# Designing a minibinder against a 4Fe-4S ferredoxin-type protein

The target is a 4Fe-4S ferredoxin-type domain-containing protein, from a family known for holding iron-sulfur clusters.

Target sequence: MKIKEKFAYWKGVPREEIEWHPTIDETKCVGCGMCATSCGREVFGYNFENNKSYVANPYHCMVGCTSCESWCIYHAISFPDKEKVRDFIKRKNILEKAKKELKEKFKQK

Its binding site spans loop residues V30 to G33, a helical stretch including M34, T37 and S38, and the following C39. Strand residues Y46 and N51, nearby F48, and the W71/I73/Y74 patch also contribute. The 64-residue binder faces this surface with helices 1 and 4.

Starting binder: SMVRRMLIMAARNNMKSPPTMKAAREVERLAERGDDDEALRILVENVSPEKAKLMRHVYRRMMQ

Folding the sequences together gives this model.
């Protein structure tokens, strides 16, 4: 999946490895366009044939942002569990630290 | 109303730079008093063509 270069990383982790983005329930979406017109990171697209918003660029979403959920009064937008995403990022940072320490050991030989 | 919310939120989120901030405040003022057509006109002049198309589309649907 290709994302804009300025969104490719989040705090040193490749953005695509972090599953943080909105999901739209099409059965609840009425096509008001609020999310697609207001999101500044171009996460959403709009289907003019069925008048529904859709997630066009999920990894453009800022990790931890839920603004579009609060804008949607029809409750069509949901996000993953913040704590599970935080735990994943902590494990990635722990793994990267361990890899760095192992690499330094081999250099010292 | 949904039209007023769309106009205000779109202005707030799309018109944040100093050249557009005064226009954004005008969009919000017009929307607050129900002058929706003029608010939309200013809004679409300050966004990408792609977003302008979308904003006009949903505006027409809301006004039906």
């Amino acid at each position: 999946m290709k994302i804009k270069e300025k969104f490719a990383y989040w705090k040193g982790v490749p953005r695509e490895e972090i599953e943080w983005h909105p999901t739209i329930d099409e059965t609840k979406c009425v096509g008001c366009g609020m999310c697609a017109t207001s999101c500044g990171r171009e996460v959403f697209g709009y289907n003019f044939e069925n008048n529904k918003s859709y997630v066009a660029n999920p990894y453009h979403c800022m990790v931890g942002c839920t603004s579009c959920e609060s804008w949607c009064i029809y409750h069509a937008i949901s996000f993953p569990d913040k704590e599970k995403v935080r735990d994943f990022i902590k494990r990635k940072n722990i793994l990267e630290k361990a890899k760095k320490e192992l690499k330094e050991k081999f250099k010292q030989k | 109303s949904m039209v007023r919310r769309m106009l205000i939120m779109a202005a707030r989120n799309n018109m944040k730079s100093p050249p557009t901030m005064k226009a954004a405040r005008e969009v919000e003022r017009l929307a607050e008093r129900g002058d929706d057509d003029e608010a939309l006109r200013i809004l679409v002049e300050n966004v990408s063509p792609e977003k302008a198309k979308l904003m006009r589309h949903v505006y027409r649907r809301m006004m039906q």

Nothing here is measured in a laboratory: structures are computed, and every effect is judged from the predicted interface. Each design modifies the running best and is compared with it. Substituted residues belong to the binder, and the partners they contact belong to the target.

## 1. L54I

Binder L54, in helix 4, rests against A36, T37, Y46 and F48. The design outperforms the start in silico and becomes the running best. Isoleucine keeps all these partners except A36, and binder K51 gains packing against T37. Branching closer to the backbone may suit this largely hydrophobic surface better.

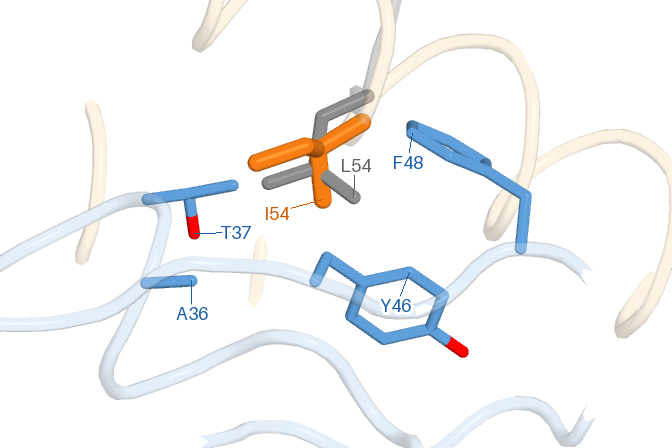
L54I beside target A36, T37, Y46 and F48, with the old side chain gray, the new one orange and target residues blue. The close-ups each come from a single predicted structure, whose polar contacts are dashed; the description keeps to bonds found in a majority of the models.

## 2. R5L/H57M/R61A

Binder R5 touches M34 and hydrogen-bonds to the W71 backbone. H57 lies against Y46 and F48 and bonds to target N51, while R61 touches N51 and bonds to Y46 and the V30/G31 backbone.

The combination is predicted to be very harmful. M57 retains the aromatic packing, but L5 and A61 make no lasting contact, and the binder shifts. Removing three hydrogen-bonding side chains together probably loosens both helices.

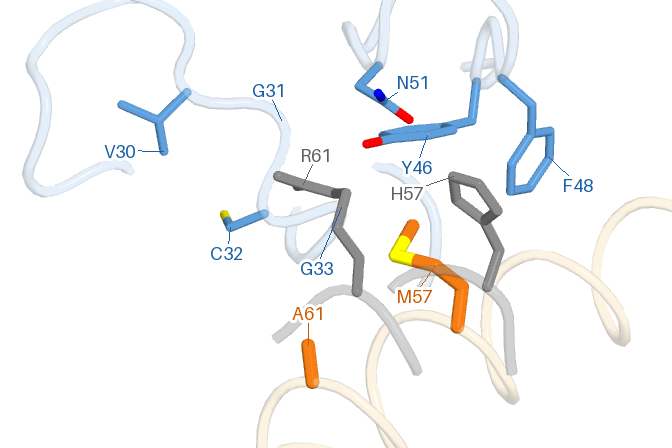
H57M and R61A near target V30, G31, Y46, F48 and N51.

## 3. M9F/A10E/N13D

In helix 1, M9 contacts M34 and W71, A10 grazes T37 and S38, and N13 contacts S38 and W71. This design underperforms badly in silico. F9 keeps both partners, and E10 and D13 hydrogen-bond to T37 and S38 respectively. However, position 13 leaves W71, and binder R5 loses its contacts. The new bonds may not repay the cost of partly burying two acids.

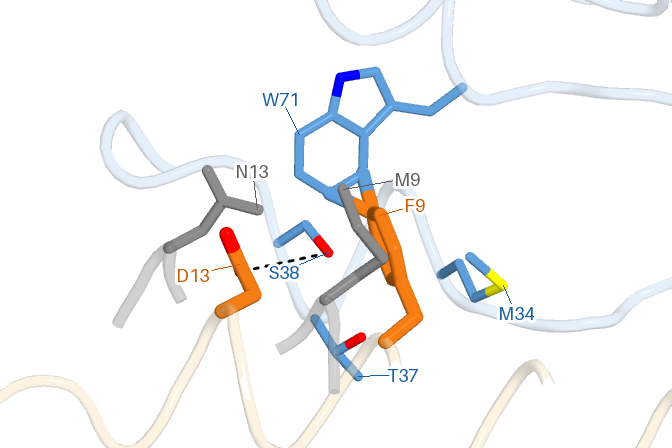
M9F and N13D with target M34, T37, S38 and W71.

## 4. M9Y/K51L/I54Y

Binder M9 meets M34 and W71, K51 touches T37 and bonds to the C39 backbone, and I54 sits on T37, Y46 and F48. The set is computed to be unfavorable. Y9 keeps its partners, L51 cannot make the C39 bond, and Y54 trades T37 for G45. Lost polar anchoring or added bulk could be responsible.

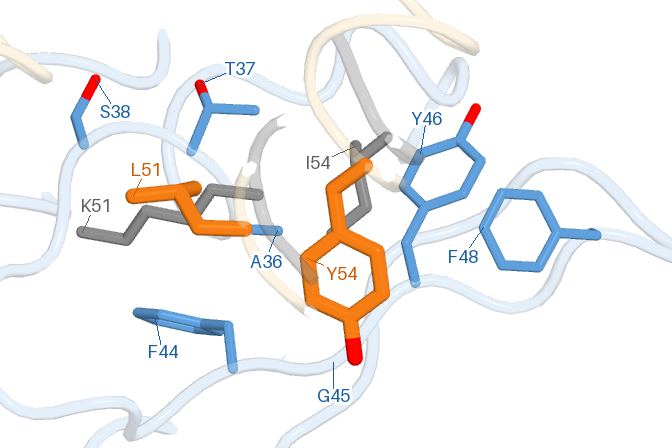
I54Y and K51L near target T37, G45, Y46 and F48.

## 5. M6I/M55L/R61Y

Binder M6 touches M34, M55 touches T37, and R61 engages V30, G31, Y46 and N51. The substitutions are predicted to be helpful, and all three join L54I in the running best.

I6 now reaches C32 as well as M34, and L55 stays on T37. Y61 bonds to the V30 backbone and lies against G31 and N51. Replacing flexible methionines with branched side chains may firm up the packing, though no single substitution can take the credit.

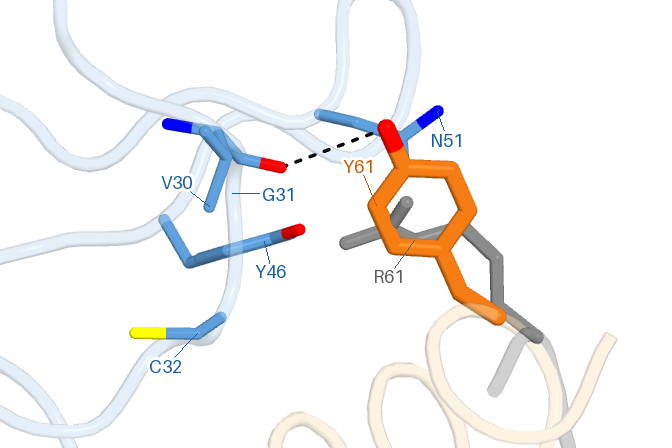
R61Y beside target V30, G31, Y46 and N51.

## 6. I6V/I54M/V58T

Binder I6 covers C32 and M34, I54 covers T37, Y46 and F48, and V58 covers C32 and Y46. The result is computed to be strongly unfavorable. The model cannot place the binder reliably, so new contacts are unknown. A flexible methionine and a polar threonine may undermine the hydrophobic face of helix 4.

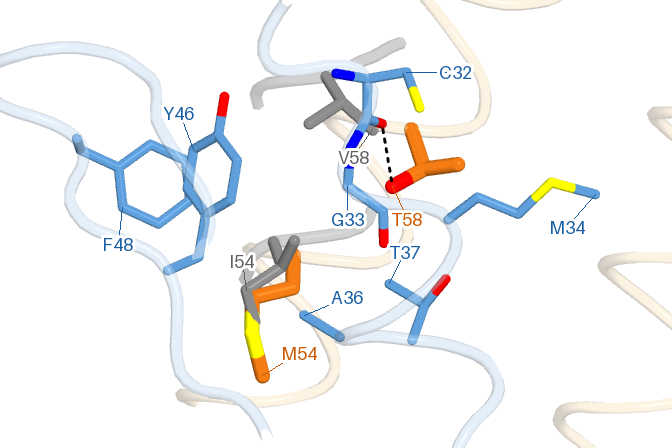
I54M and V58T with target C32, T37, Y46 and F48.

## 7. H57L

Binder H57 packs against Y46 and F48 and hydrogen-bonds to target N51. This single substitution is predicted to be very harmful. Leucine holds only F48, while binder V58 loses Y46 and Y61 loses its V30 bond. Histidine probably suits this spot because it combines a flat packing surface with a polar group.

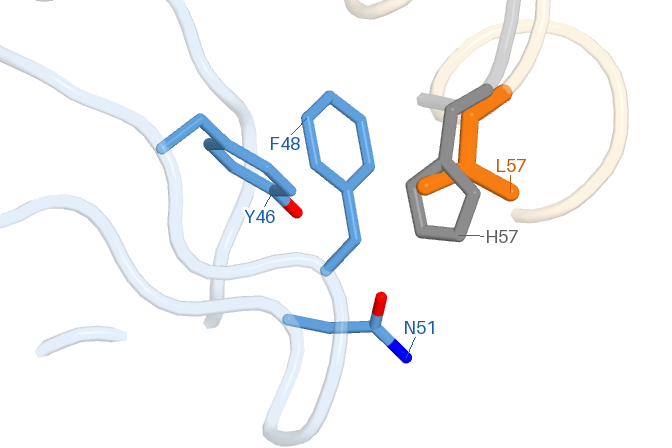
H57L facing target Y46, F48 and N51.

## 8. R5E/I54K/Y61H

Binder R5 touches M34, I54 contacts T37, Y46 and F48, and Y61 meets V30, G31 and N51. The design underperforms by a wide margin in silico, with no dependable binding arrangement. Placing a charged lysine on the aromatic patch is a plausible cause, but the charge reversal at 5 and the shorter ring at 61 may contribute.

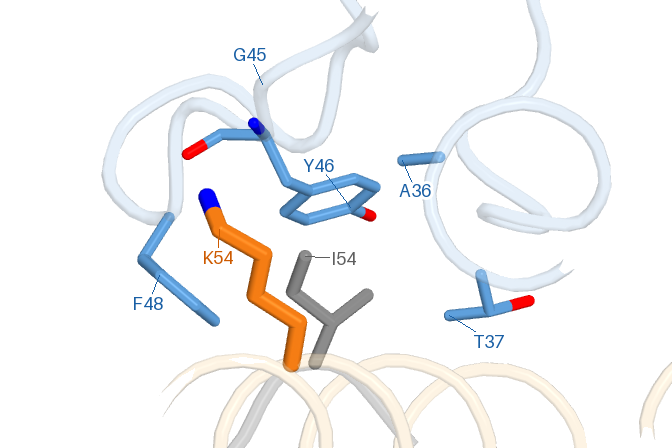
I54K, overlaid on the earlier design's pose, near target T37, Y46 and F48.

## 9. I6K/K51F/K53E

Binder I6 lies on C32 and M34, K51 engages T37 and the C39 backbone, and K53 leans on F48. These changes are computed to be highly unfavorable, and the binder's placement becomes uncertain. The chemistry suggests several liabilities: charge against a nonpolar patch, no side-chain donor for C39, and an acid beside an aromatic ring.

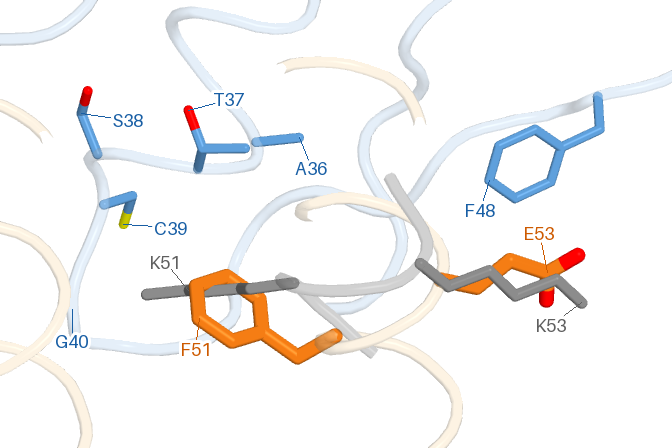
K51F and K53E around target T37, C39 and F48.

## 10. N14Q

Binder N14 hydrogen-bonds to the T37 backbone. Lengthening it by one methylene is predicted to be harmful. Glutamine bonds to the S38 and C39 backbone instead, and binder K51 gains a bond to A36. Extra hydrogen bonds need not help, and the shorter amide probably has the better reach for this site.

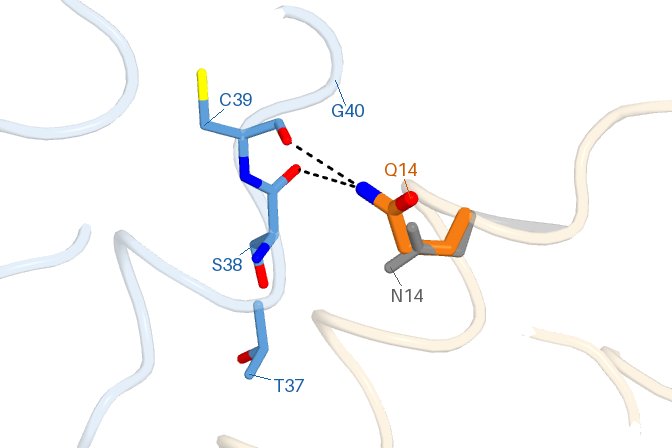
N14Q beside target T37, S38 and C39.

## 11. M9H/I54Y/V58W

Binder M9 contacts M34, W71 and, through its backbone, S38. I54 and V58 share Y46, with I54 also on T37 and F48, and V58 on C32. The design underperforms severely in silico and yields no trustworthy pose. Two large rings one helical turn apart may leave helix 4 too bulky to seat.

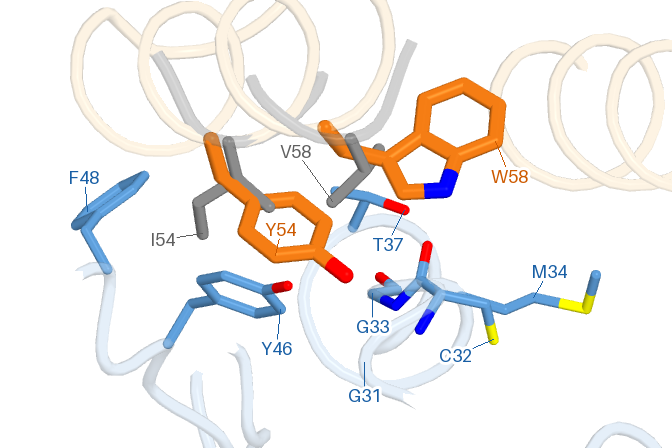
I54Y and V58W, overlaid on the earlier design's pose, near target C32, T37, Y46 and F48.

## 12. I6M/A10G/I54L

Binder I6 contacts C32 and M34, the A10 backbone bonds to S38, and I54 meets T37, Y46 and F48. The outcome is computed to be strongly unfavorable. M6 and G10 only brush their partners, although L54 regains A36. Leucine is already the less favored choice in design 1, and glycine may also destabilize helix 1.

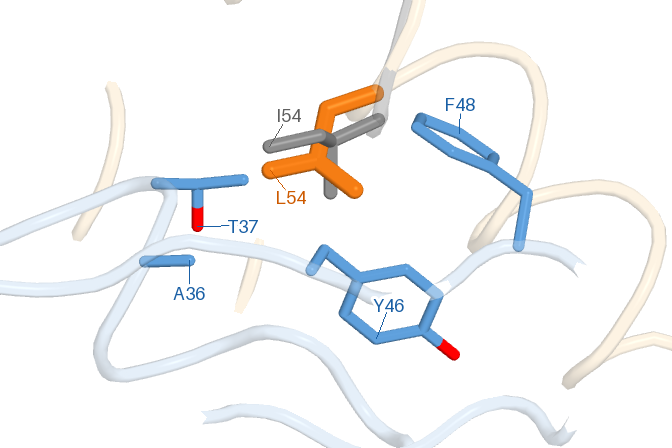
I54L with target A36, T37, Y46 and F48.

## 13. I6V/L55S/Y61F

Binder I6 sits on C32 and M34, L55 sits on T37, and Y61 touches G31 and N51 while bonding to V30. The set is predicted to be harmless but brings no gain, so the running best stands.

V6 keeps both partners, S55 scarcely reaches T37, and F61 keeps its packing without the hydrogen bond. Neither the tyrosine hydroxyl nor bulk at 55 appears essential. Tolerance of V6 also points toward I54M or V58T as the problem in design 6.

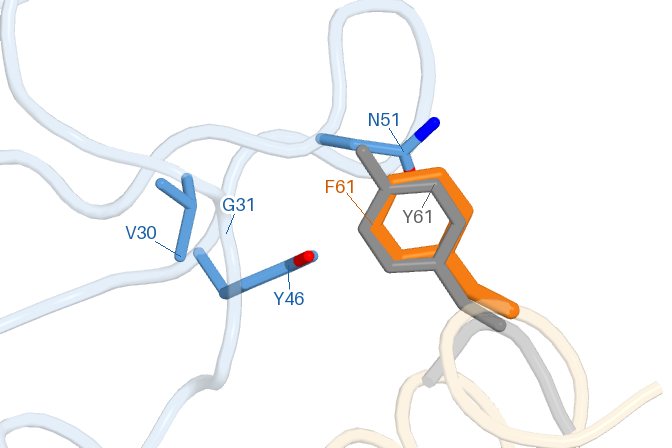
Y61F near target V30, G31 and N51.

## 14. N13H/L55R/V58A

Binder N13 touches S38 and W71, L55 touches T37, and V58 bridges C32 and Y46. Together these substitutions are predicted to be very harmful. H13 trades S38 for M34, R55 adds a bond to T37, and A58 loses Y46. Binder K51 also loses its C39 bond. Alanine may leave a gap that the new polar contacts cannot offset.

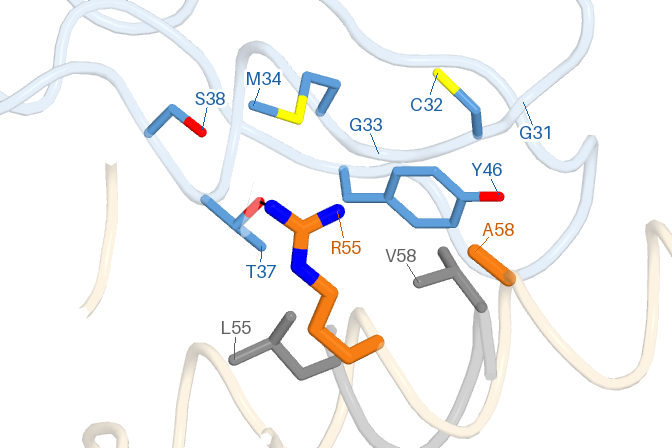
V58A and L55R among target C32, T37 and Y46.

## 15. E50Q/L55F/Y61T

Binder E50 grazes F48, L55 contacts T37, and Y61 engages V30, G31 and N51. This design underperforms in silico. Q50 has no persistent partner, F55 remains on T37, and T61 only brushes N51. Binder N14 and K51 lose their respective bonds to T37 and C39. Threonine may be too short to cover the loop, or phenylalanine may disturb its neighbors.

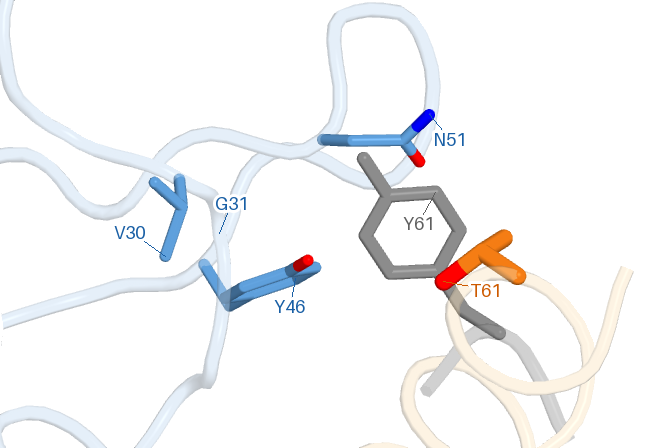
Y61T beside target V30, G31 and N51.

## 16. V3I/M9N/Y61R

Binder V3 has no stable target contact, M9 meets M34, W71 and S38, and Y61 meets V30, G31 and N51. The combination is computed to be favorable, and all three substitutions enter the running best.

N9 preserves the packing and hydrogen-bonds to S38 through its side chain. The restored R61 bonds to Y46 and the G31 backbone while touching N51, and I3 still has no steady partner. Well-placed polar groups may explain the gain, but their contributions cannot be separated.

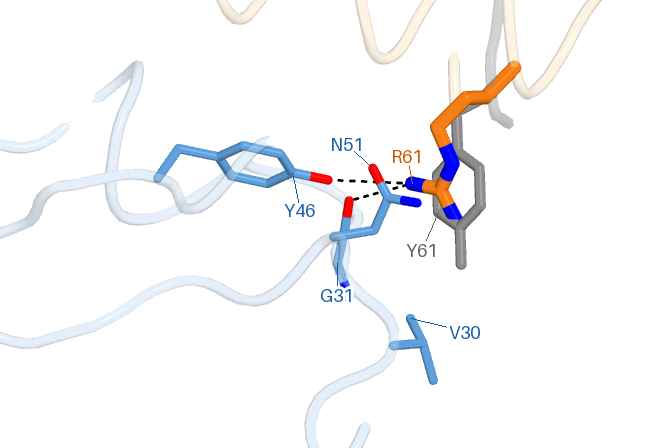
Y61R with target V30, G31, Y46 and N51.

## 17. A10L/K51E/I54V

The binder's A10 backbone bonds to S38, K51 engages T37 and C39, and I54 contacts T37, Y46 and F48. The design underperforms heavily in silico, leaving its orientation unresolved. Leucine may crowd S38, glutamate cannot donate a hydrogen bond to a backbone carbonyl, and valine may underfill position 54.

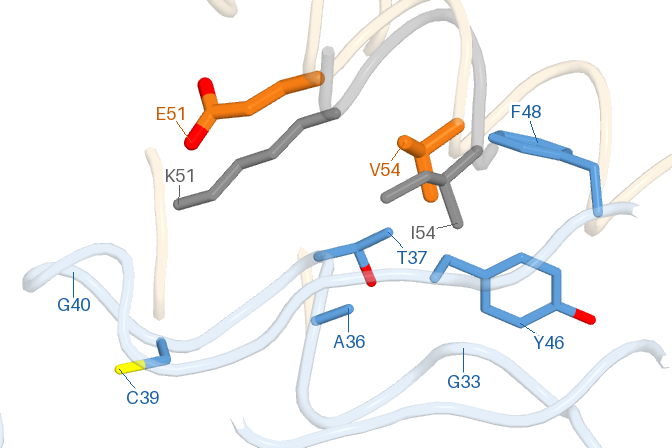
I54V and K51E, overlaid on the earlier design's pose, near target T37, C39, Y46 and F48.

## 18. N14R/K51F/H57Q

Binder N14 and K51 bond to the backbone of T37 and C39 respectively, while H57 engages Y46, F48 and target N51. The set is predicted to be very harmful. Q57 reproduces the histidine's contacts, but R14 only skims A36, C39 and E42, and F51 merely rests on T37. Losing both backbone bonds is a likely cause, although glutamine is not thereby shown to be harmless.

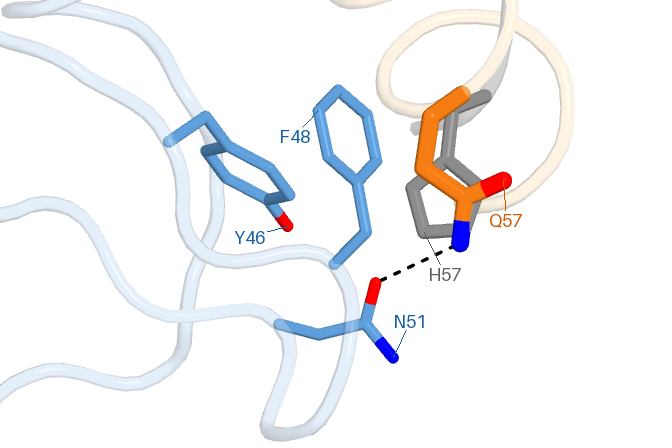
H57Q facing target Y46, F48 and N51.

## 19. I6F/N9M/I54L

Binder I6 contacts C32 and M34, N9 engages M34, W71 and S38, and I54 meets T37, Y46 and F48. The changes are computed to be strongly unfavorable. F6 trades C32 for T37, M9 loses the S38 bond, and L54 again adds A36. Binder M2 loses C32 and I73, suggesting that the large ring may displace helix 1.

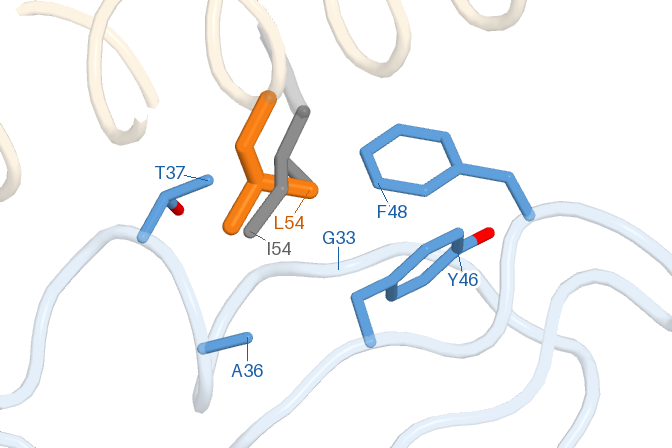
I54L beside target A36, T37, Y46 and F48.

## What the predictions favor

Design 16 is the overall best and far outperforms the start in silico, with a confidently predicted interface. It carries V3I/M6I/M9N/L54I/M55L, with position 61 back at its original arginine.

Final binder: SMIRRILINAARNNMKSPPTMKAAREVERLAERGDDDEALRILVENVSPEKAKILRHVYRRMMQ

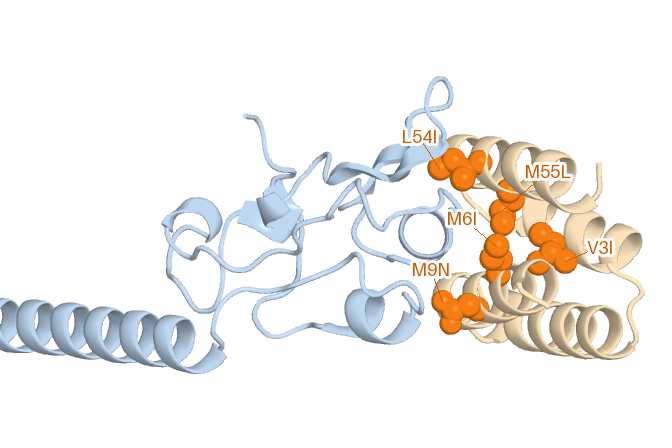
The final complex, with the target pale blue, the binder pale orange and side chains that differ from the start as orange spheres.

The predictions favor compact hydrophobic side chains at binder positions 6, 54 and 58. Isoleucine or valine at 6 covers target C32 and M34, isoleucine at 54 fits T37, Y46 and F48, and valine at 58 bridges C32 and Y46. Binder M2, K53 and M62 add packing around them, while position 55 tolerates serine in at least one combination.

Polar anchors surround this core. The clearest evidence supports binder H57, against target Y46, F48 and N51, and binder N14, at the T37 backbone. Grouped substitutions also favor binder N9 at S38, K51 at C39 and a long or aromatic side chain at 61, with R5 and N13 retained beside target W71.

The predictions argue against leucine at 54 or 57 and glutamine at 14. More tentatively, they disfavor charges or large rings in the core, shrinking V58, replacing A10, and removing the side chains that hydrogen-bond to the target's T37 and C39 backbone.